Engineer: The target is a DUF4254 domain-containing protein from Nocardia, and its site poses a mixed problem. Helices present a greasy surface rich in tryptophan, with methionine, leucine and valine around it, while arginine, aspartate and histidine sit nearby. A binder has to cover the greasy part without leaving those charges unanswered. Here are the two chains.
Target sequence: MLRSARALAELHTRRAQVADPILIAEIDCRRGELIDDINEWVERELPGYRTGVALRTDVLGPMVDRMAGSWVAANRAIDRDGARSDTTHKHWYHLAELVDGYTDLVSGVATPPAR
Starting binder, 64 residues: SGIDELERFKPIAKLWKQAQELFEKAYKLNKGNEEGDEDIEEEMEELEAEAKELLQEARDMLEA

Predicted complex (target, then binder):
Amino acid sequence: MLRSARALAELHTRRAQVADPILIAEIDCRRGELIDDINEWVERELPGYRTGVALRTDVLGPMVDRMAGSWVAANRAIDRDGARSDTTHKHWYHLAELVDGYTDLVSGVATPPAR
Amino acid sequence: SGIDELERFKPIAKLWKQAQELFEKAYKLNKGNEEGDEDIEEEMEELEAEAKELLQEARDMLEA
């Protein structure tokens, strides 16, 4: 999972640096493959997780991708607009919301809800 | 185990959250510093420097 998160961050970095629509589409295709890899990892590594239905297998991949994208956008905004700009503030606020969502998801996987 | 892998990403996300909190403080100080007070400017710079150190730590962990 962590290797895919790193790869997604690298892809988001490259995406921000290119303008060619063909290259962007290739990057987005590769992001989709990594998202699928994470979701398949969830199915494979958590198949017997207490109830067998506690975690939707299609949630984590997109969440990790959004976190990686927001991380890259926030860092880029610091470099381009400065740490104090409204744009930078919006990106960091959005990343913090995603981190809270990830923390809640992981807590739910570790302590499954009653059915 | 898969749960252990989920827990390995959490320290990185925590550093991201901590950095955000410091940037948020600097952002709010900047909004209130219309007069350009040098002491407030210095505090904002210290908050930003600390936040950037946390970001570098998070980057190092992600790339390790």
What does the binder bring to that surface?

Analyst: Two helices. Helix 1 runs along the target's Tyr102, Val106, Val99 and Trp92, then reaches Asp86 and His89. Helix 2 covers Arg84, Trp71 and Arg6. The structures and the binding outcomes here are all computed estimates, based on predicted interfaces; none has been measured.

Engineer: Is there any predicted binding benefit from F23I/R59I? On helix 1, Phe23 sits against the target's Ile78, Ala83 and Trp92. On helix 2, Arg59 lies on Trp71 and hydrogen-bonds to Asn75.

Analyst: None; the pair is a predicted liability. Ile23 keeps all three neighbours, but Ile59 keeps only Trp71. Isoleucine's side chain can't hydrogen-bond, so losing Asn75 may contribute, though the two changes aren't separated. The starting design remains the best design so far.

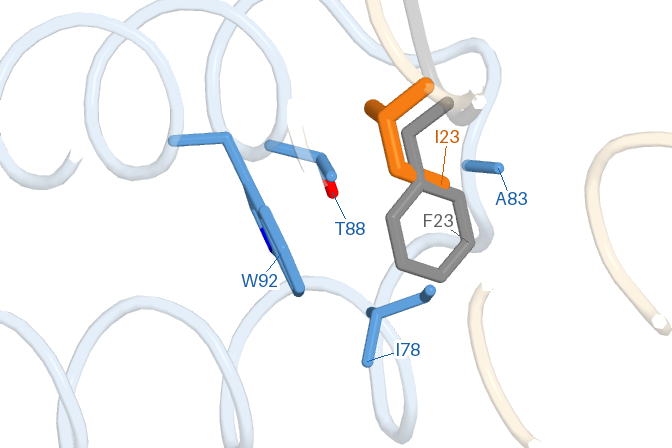
Close-up of F23I, with the old side chain in gray, the new one in orange and the target's Ile78, Ala83, Thr88 and Trp92 in blue. The close-ups each come from a single predicted structure, whose polar contacts are dashed; some don't hold up in repeat predictions, and the text doesn't count them.

Engineer: How would binding shift if the binder took on Y27N/E41I? Tyr27, late in helix 1, hydrogen-bonds to the target's Asp86 and also lies against His89. Glu41, at the start of helix 2, forms a salt bridge with Arg84.

Analyst: It would likely weaken, by prediction. Asn27 only grazes Arg84 and His89, and Ile41 has no lasting contact. The binder's Lys31 also loses its salt bridge with Asp86. The likely reason is that this charged edge loses its polar partners, but the share of each change is unknown. The mutant is not kept.

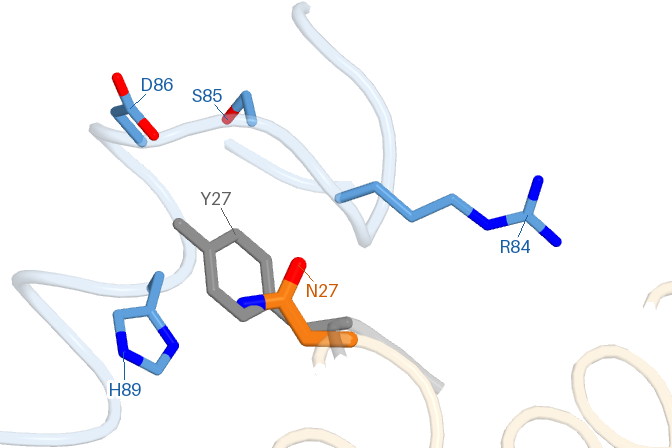
Close-up of Y27N, with the target's Arg84, Ser85, Asp86 and His89.

Engineer: Categorise G2V: affinity-enhancing, affinity-reducing or affinity-neutral? Gly2, near the start of helix 1, just brushes the target's Trp41, Glu45 and Leu46.

Analyst: Affinity-neutral, as predicted. Val2 makes fuller contact with those three and adds Val42, while the binder's Leu6 lets go of Trp41. That exchange may be why the extra greasy contact brings no clear gain. The best design so far keeps Gly2.

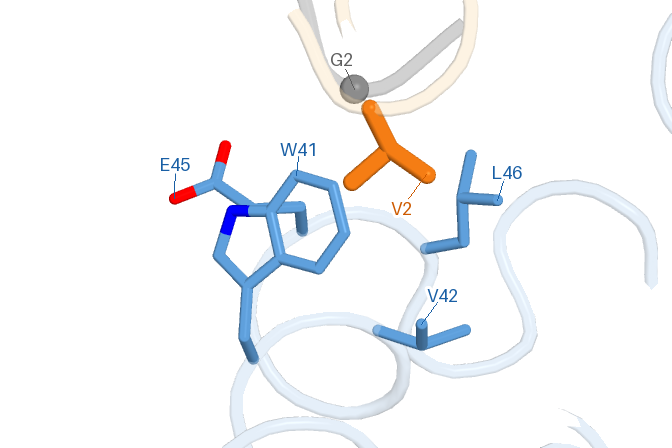
Close-up of G2V, with the target's Trp41, Val42, Glu45 and Leu46.

Engineer: Tell me if K10L compromises binding. Lys10, on helix 1, rests its side chain on the target's Val106.

Analyst: It doesn't; binding is predicted to strengthen. Leu10 still covers Val106 and now reaches Tyr102 and Thr103 too. An uncharged, greasy side chain probably suits this largely nonpolar spot better than lysine. K10L is carried forward, so the best design so far now has Leu10.

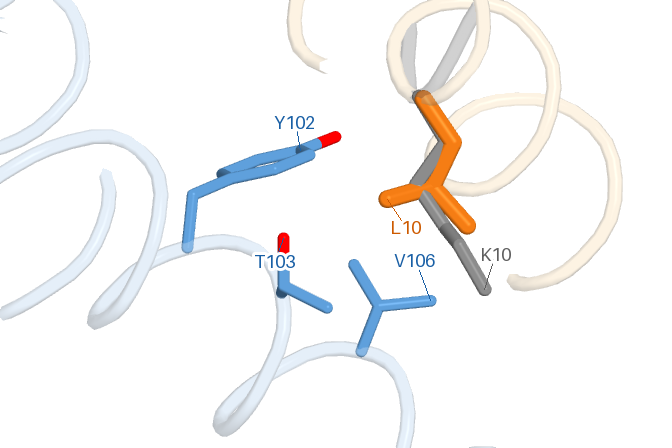
Close-up of K10L, with the target's Tyr102, Thr103 and Val106.

Engineer: Evaluate W16F: better binder, worse binder or equivalent? Trp16, in the middle of helix 1, touches the target's Met67, Trp71, Leu95 and Val99.

Analyst: Worse binder, and the predicted drop is large. Phe16 keeps Trp71 and Val99 but loses Met67 and Leu95. The binder's Glu5 gains hydrogen bonds to the backbone of the target's Met1 and Leu2, which evidently don't compensate. Phenylalanine is aromatic but smaller, so size seems to matter here. Trp16 stays.

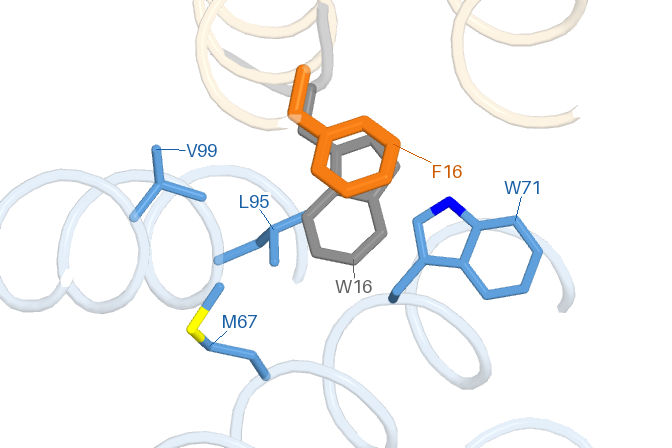
Close-up of W16F, with the target's Met67, Trp71, Leu95 and Val99.

Engineer: Any binding benefit from E34K? Glu34 is in the loop between the helices and has no lasting contact with the target.

Analyst: No benefit, no harm, by prediction. Lys34 doesn't settle against the target either. Reversing the charge probably matters little this far from the interface. The best design so far is unchanged.

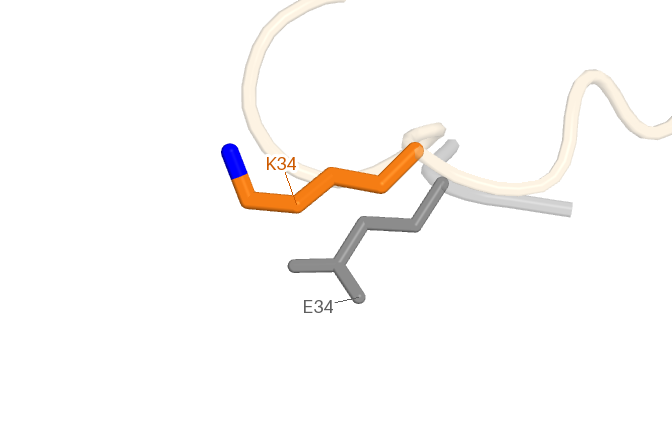
Close-up of E34K, where no target residue is close enough to be drawn.

Engineer: How would binding shift with L10M? Leu10 now covers the target's Tyr102, Thr103 and Val106.

Analyst: It would probably not shift, according to the predictions. Met10 touches the same three residues. Both side chains are nonpolar and similar in bulk, which likely explains the tie. Leu10 is retained.

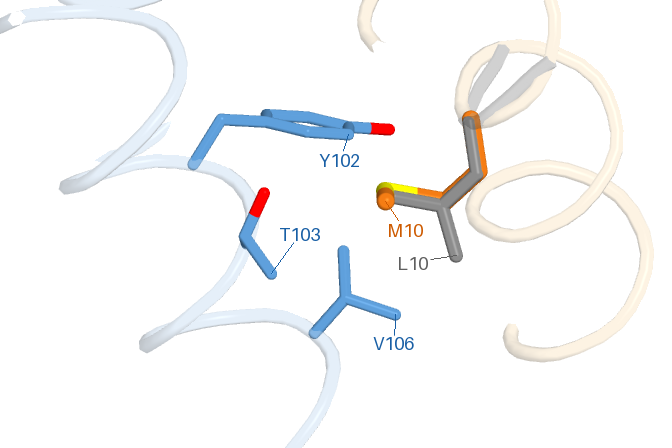
Close-up of L10M, with the target's Tyr102, Thr103 and Val106.

Engineer: Categorise N30F/E45D. Asn30, near the end of helix 1, lies against the target's Arg84. Glu45, on helix 2, only skims that same arginine.

Analyst: Affinity-neutral, on the predictions. Phe30 stays against Arg84, and Asp45 forms a salt bridge with it. Meanwhile the binder's Tyr27 loses some of its contact with Asp86. The new salt bridge may add little because Glu41 and Glu48 already pair with Arg84. Neither change is adopted.

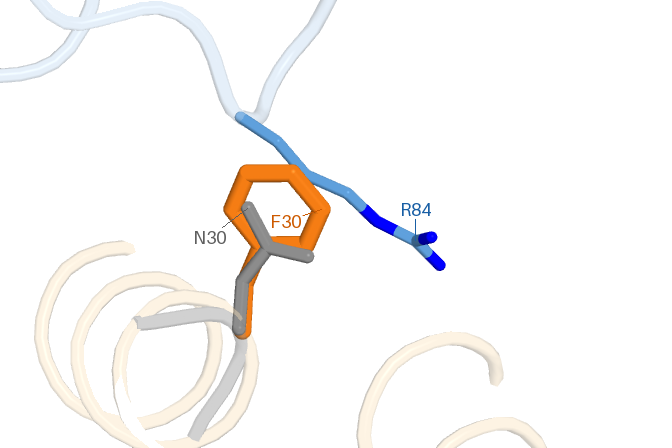
Close-up of N30F, with the target's Arg84.

Engineer: Tell me if A19P compromises binding. Ala19 is within helix 1 and only lightly meets the target's Trp92.

Analyst: Yes, binding is predicted to be compromised. Pro19 actually makes firmer contact with Trp92, but the binder's Phe9 loses Met67, Leu10 loses Val106 and Trp16 loses Val99. Proline has no backbone N-H to give to a helix, so it may disturb how the whole helix sits. Ala19 stays.

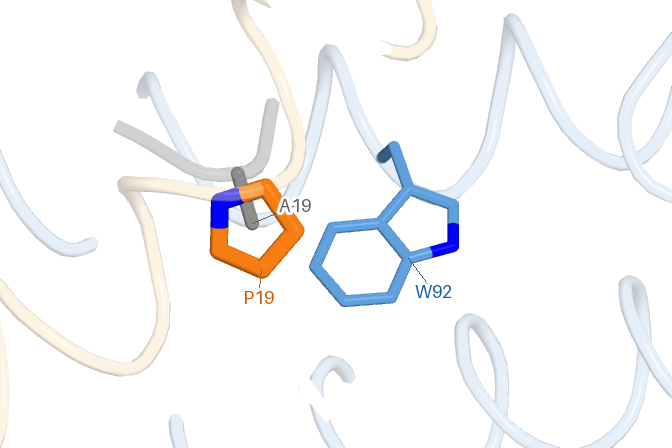
Close-up of A19P, with the target's Trp92.

Engineer: Evaluate L55N/E63N: better, worse or equivalent? Both are on helix 2. Leu55 lies against the target's Trp71 and Trp92, and the backbone of Glu63 hydrogen-bonds to Arg6.

Analyst: Better binder, with a large predicted gain. Asn55 hydrogen-bonds to Trp71 and Asn75 while still touching Trp92. Asn63 keeps the backbone hydrogen bond and adds side-chain contact with Arg6. Arg59 gives up its hydrogen bond to Asn75, and Trp16 now reaches Trp92 as well. Asn55's new polar contacts may help, but the pair was never split, so neither change can claim the credit. Both join Leu10 in the best design so far.

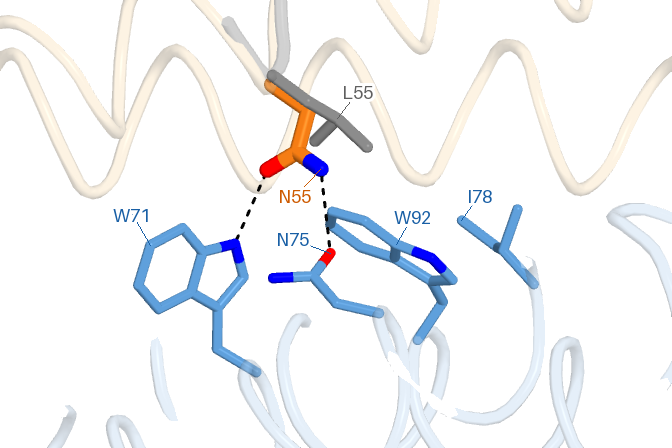
Close-up of L55N, with the target's Trp71, Asn75, Ile78 and Trp92.

Engineer: Any binding benefit from W16V/Q20L? Trp16 touches the target's Met67, Trp71, Trp92, Leu95 and Val99. Gln20, one turn further along helix 1, sits on Trp92 and Ala96.

Analyst: None; it's a severe liability in the predictions. Val16 holds only Trp71 and Leu95, whereas Leu20 keeps both of its neighbours. The loss of bulk at position 16 is the likelier cause, in line with W16F, though Q20L isn't tested alone. The mutant is dropped.

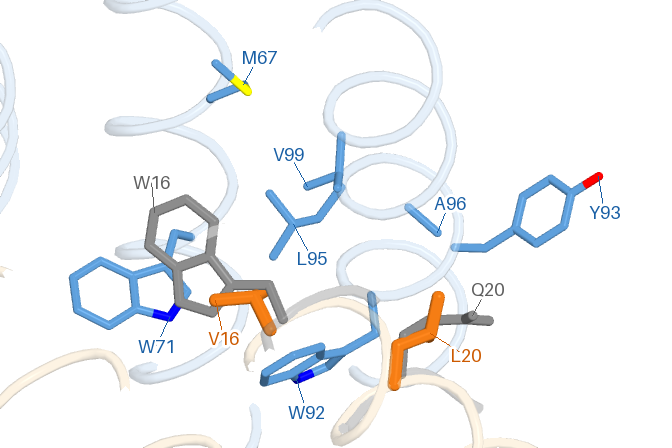
Close-up of W16V and Q20L, with the target's Met67, Trp71, Trp92, Tyr93, Leu95, Ala96 and Val99.

Engineer: How would binding shift with I3V/M44I? Ile3, at the start of helix 1, contacts the target's Val109 and Ala110. Met44, on helix 2, covers part of Arg84.

Analyst: It would probably not shift, as modelled. Val3 turns up against Tyr49 instead, the binder's Leu6 picks up Val109, and Ile44 remains on Arg84. Each change swaps one nonpolar side chain for another, which may be why little is lost. Ile3 and Met44 stay.

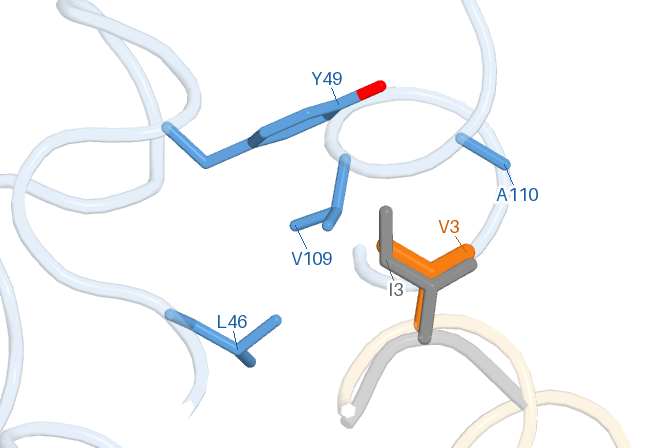
Close-up of I3V, with the target's Leu46, Tyr49, Val109 and Ala110.

Engineer: Categorise L15K/E43K. Leu15 on helix 1 and Glu43 on helix 2 both lack steady contact with the target.

Analyst: Affinity-neutral, by prediction. Neither lysine finds a steady partner. A few contacts move around Leu6, Leu10 and Trp16, and the contacts don't show why. Being away from the interface probably makes both positions forgiving. Neither change is kept.

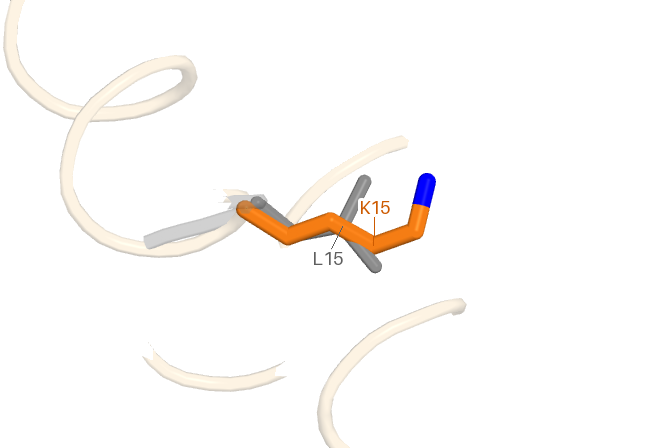
Close-up of L15K, where no target residue is close enough to be drawn.

Engineer: Tell me if I3V compromises binding when it is made alone. Ile3 still contacts the target's Val109 and Ala110.

Analyst: No, binding is predicted to stay intact. Val3 keeps Ala110 but not Val109, while Leu6 gains Val109 and Leu60. Valine is only slightly smaller than isoleucine, and the neighbouring leucine may cover the difference. Ile3 remains in the best design so far.

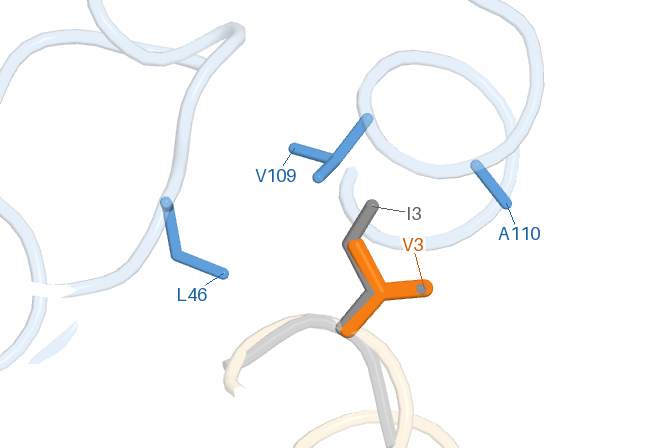
Close-up of I3V, with the target's Leu46, Val109 and Ala110.

Engineer: Evaluate N30F/M44I. Asn30 and Met44, on different helices, both lie against the target's Arg84.

Analyst: Equivalent, on the predictions. Phe30 holds on to Arg84, but Ile44 scarcely meets it. Arg84 keeps its acidic partners, Glu41 and Glu48, which may be why weaker contact from position 44 costs little. The best design so far stands.

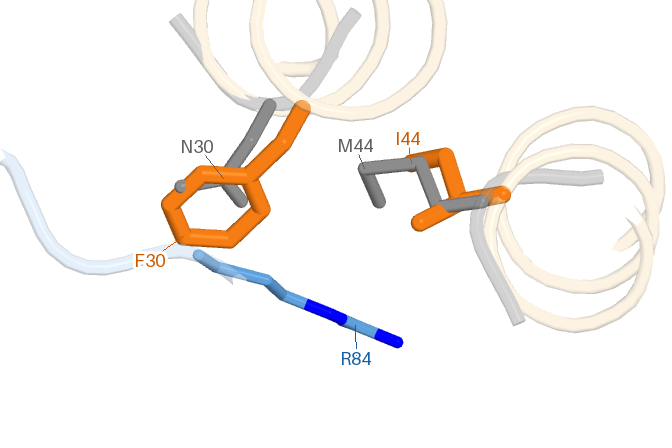
Close-up of N30F and M44I, with the target's Arg84.

Engineer: Any binding benefit from E7N/K14Q? Both are on helix 1. Glu7 just reaches the target's Val106 and Ala110, and Lys14 has no steady contact.

Analyst: No benefit, no harm, as predicted. Asn7 still grazes Val106, and Gln14 now grazes Val99. Both changes remove a charge, but from side chains that hardly take part, which probably explains the tie. Neither is carried forward.

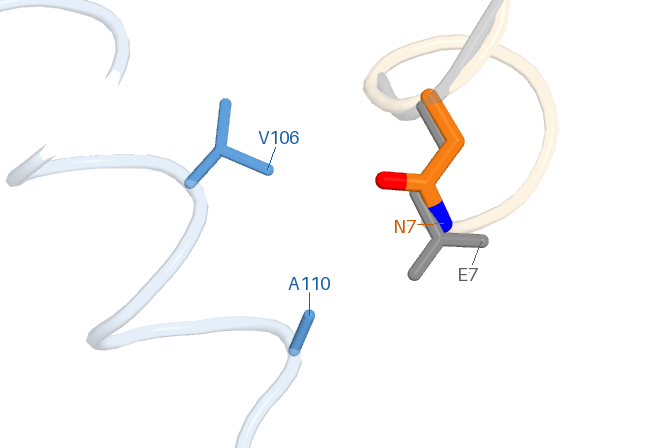
Close-up of E7N, with the target's Val106 and Ala110.

Engineer: How would binding shift with E7N alone? Glu7 has the same faint contact with the target's Val106 and Ala110.

Analyst: It would probably not shift, by prediction. Asn7 keeps a light touch on Val106 and loses Ala110. Such slight contact likely leaves little to gain or lose, with or without the charge. Glu7 stays.

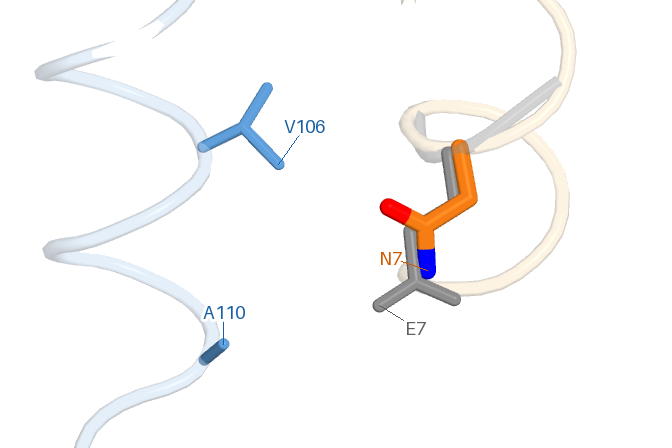
Close-up of E7N made alone, with the target's Val106 and Ala110.

Engineer: Categorise E45D by itself. Glu45 only skims the target's Arg84.

Analyst: Affinity-neutral, as computed. Asp45 does form a salt bridge with Arg84, yet the prediction doesn't improve. The charge is the same as before, and Arg84 already has two acidic partners, so one more may be redundant. Glu45 is retained.

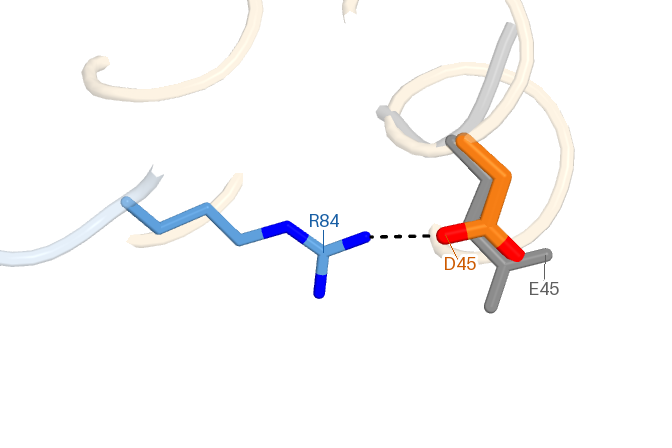
Close-up of E45D, with the target's Arg84.

Engineer: Tell me if E7N/K28F compromises binding. Glu7 grazes the target's Val106 and Ala110, and Lys28, late in helix 1, has no steady contact.

Analyst: No, binding is predicted to remain intact. Phe28 gains contact with His89, while Leu10 loses Val106 and Trp16 loses Trp92. Those losses may offset the new aromatic contact. Neither change is adopted.

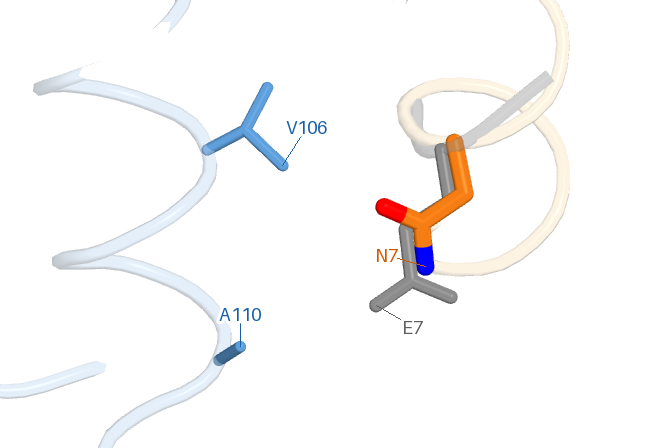
Close-up of E7N from the mutant E7N/K28F, with the target's Val106 and Ala110.

Engineer: Which design finishes as the best?

Analyst: The one that combines K10L with L55N/E63N. It is predicted to bind far better than the starting design.
Final binder: SGIDELERFLPIAKLWKQAQELFEKAYKLNKGNEEGDEDIEEEMEELEAEAKELNQEARDMLNA

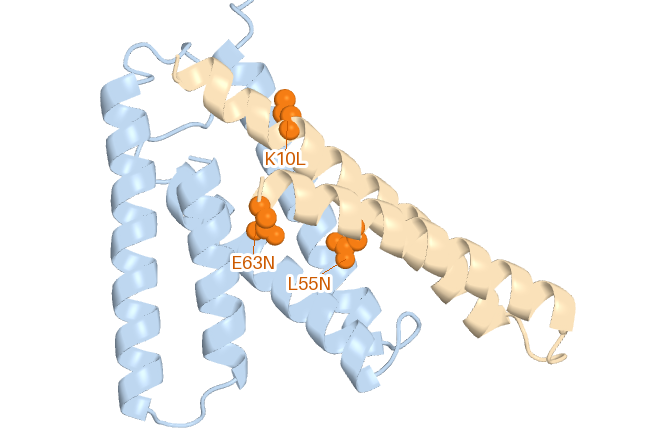
The whole final complex, with the target in pale blue, the binder in pale orange and the side chains that differ from the start as orange spheres.

Engineer: So what does this target want from a binder?

Analyst: The predictions favor a large aromatic at position 16, where tryptophan spans the target's Met67, Trp71, Trp92, Leu95 and Val99. Phenylalanine there is predicted to be far worse, and so is valine, though valine came with Q20L. Position 10 favors a nonpolar side chain against Tyr102, Thr103 and Val106; leucine and methionine serve equally, and leucine beats lysine.

On helix 2, asparagines at 55 and 63 are favored as a pair, beside Trp71, Asn75, Trp92 and Arg6. Nothing shows which one matters more.

At the charged edge, it looks wise to keep Tyr27 and Glu41, which face Asp86 and Arg84, since replacing both together is predicted to weaken binding. The same caution covers Phe23 and Arg59. An extra acid for Arg84 at position 45 adds nothing visible.

Avoid proline at 19, within helix 1. Position 3 accepts isoleucine or valine, and 7 accepts glutamate or asparagine. Position 34 tolerates a reversed charge, and 15 and 43 tolerate lysine when changed together, so changes there are unlikely to improve the predictions much. More contact is not enough by itself: G2V and A19P both add some at the changed position, and neither is predicted to help.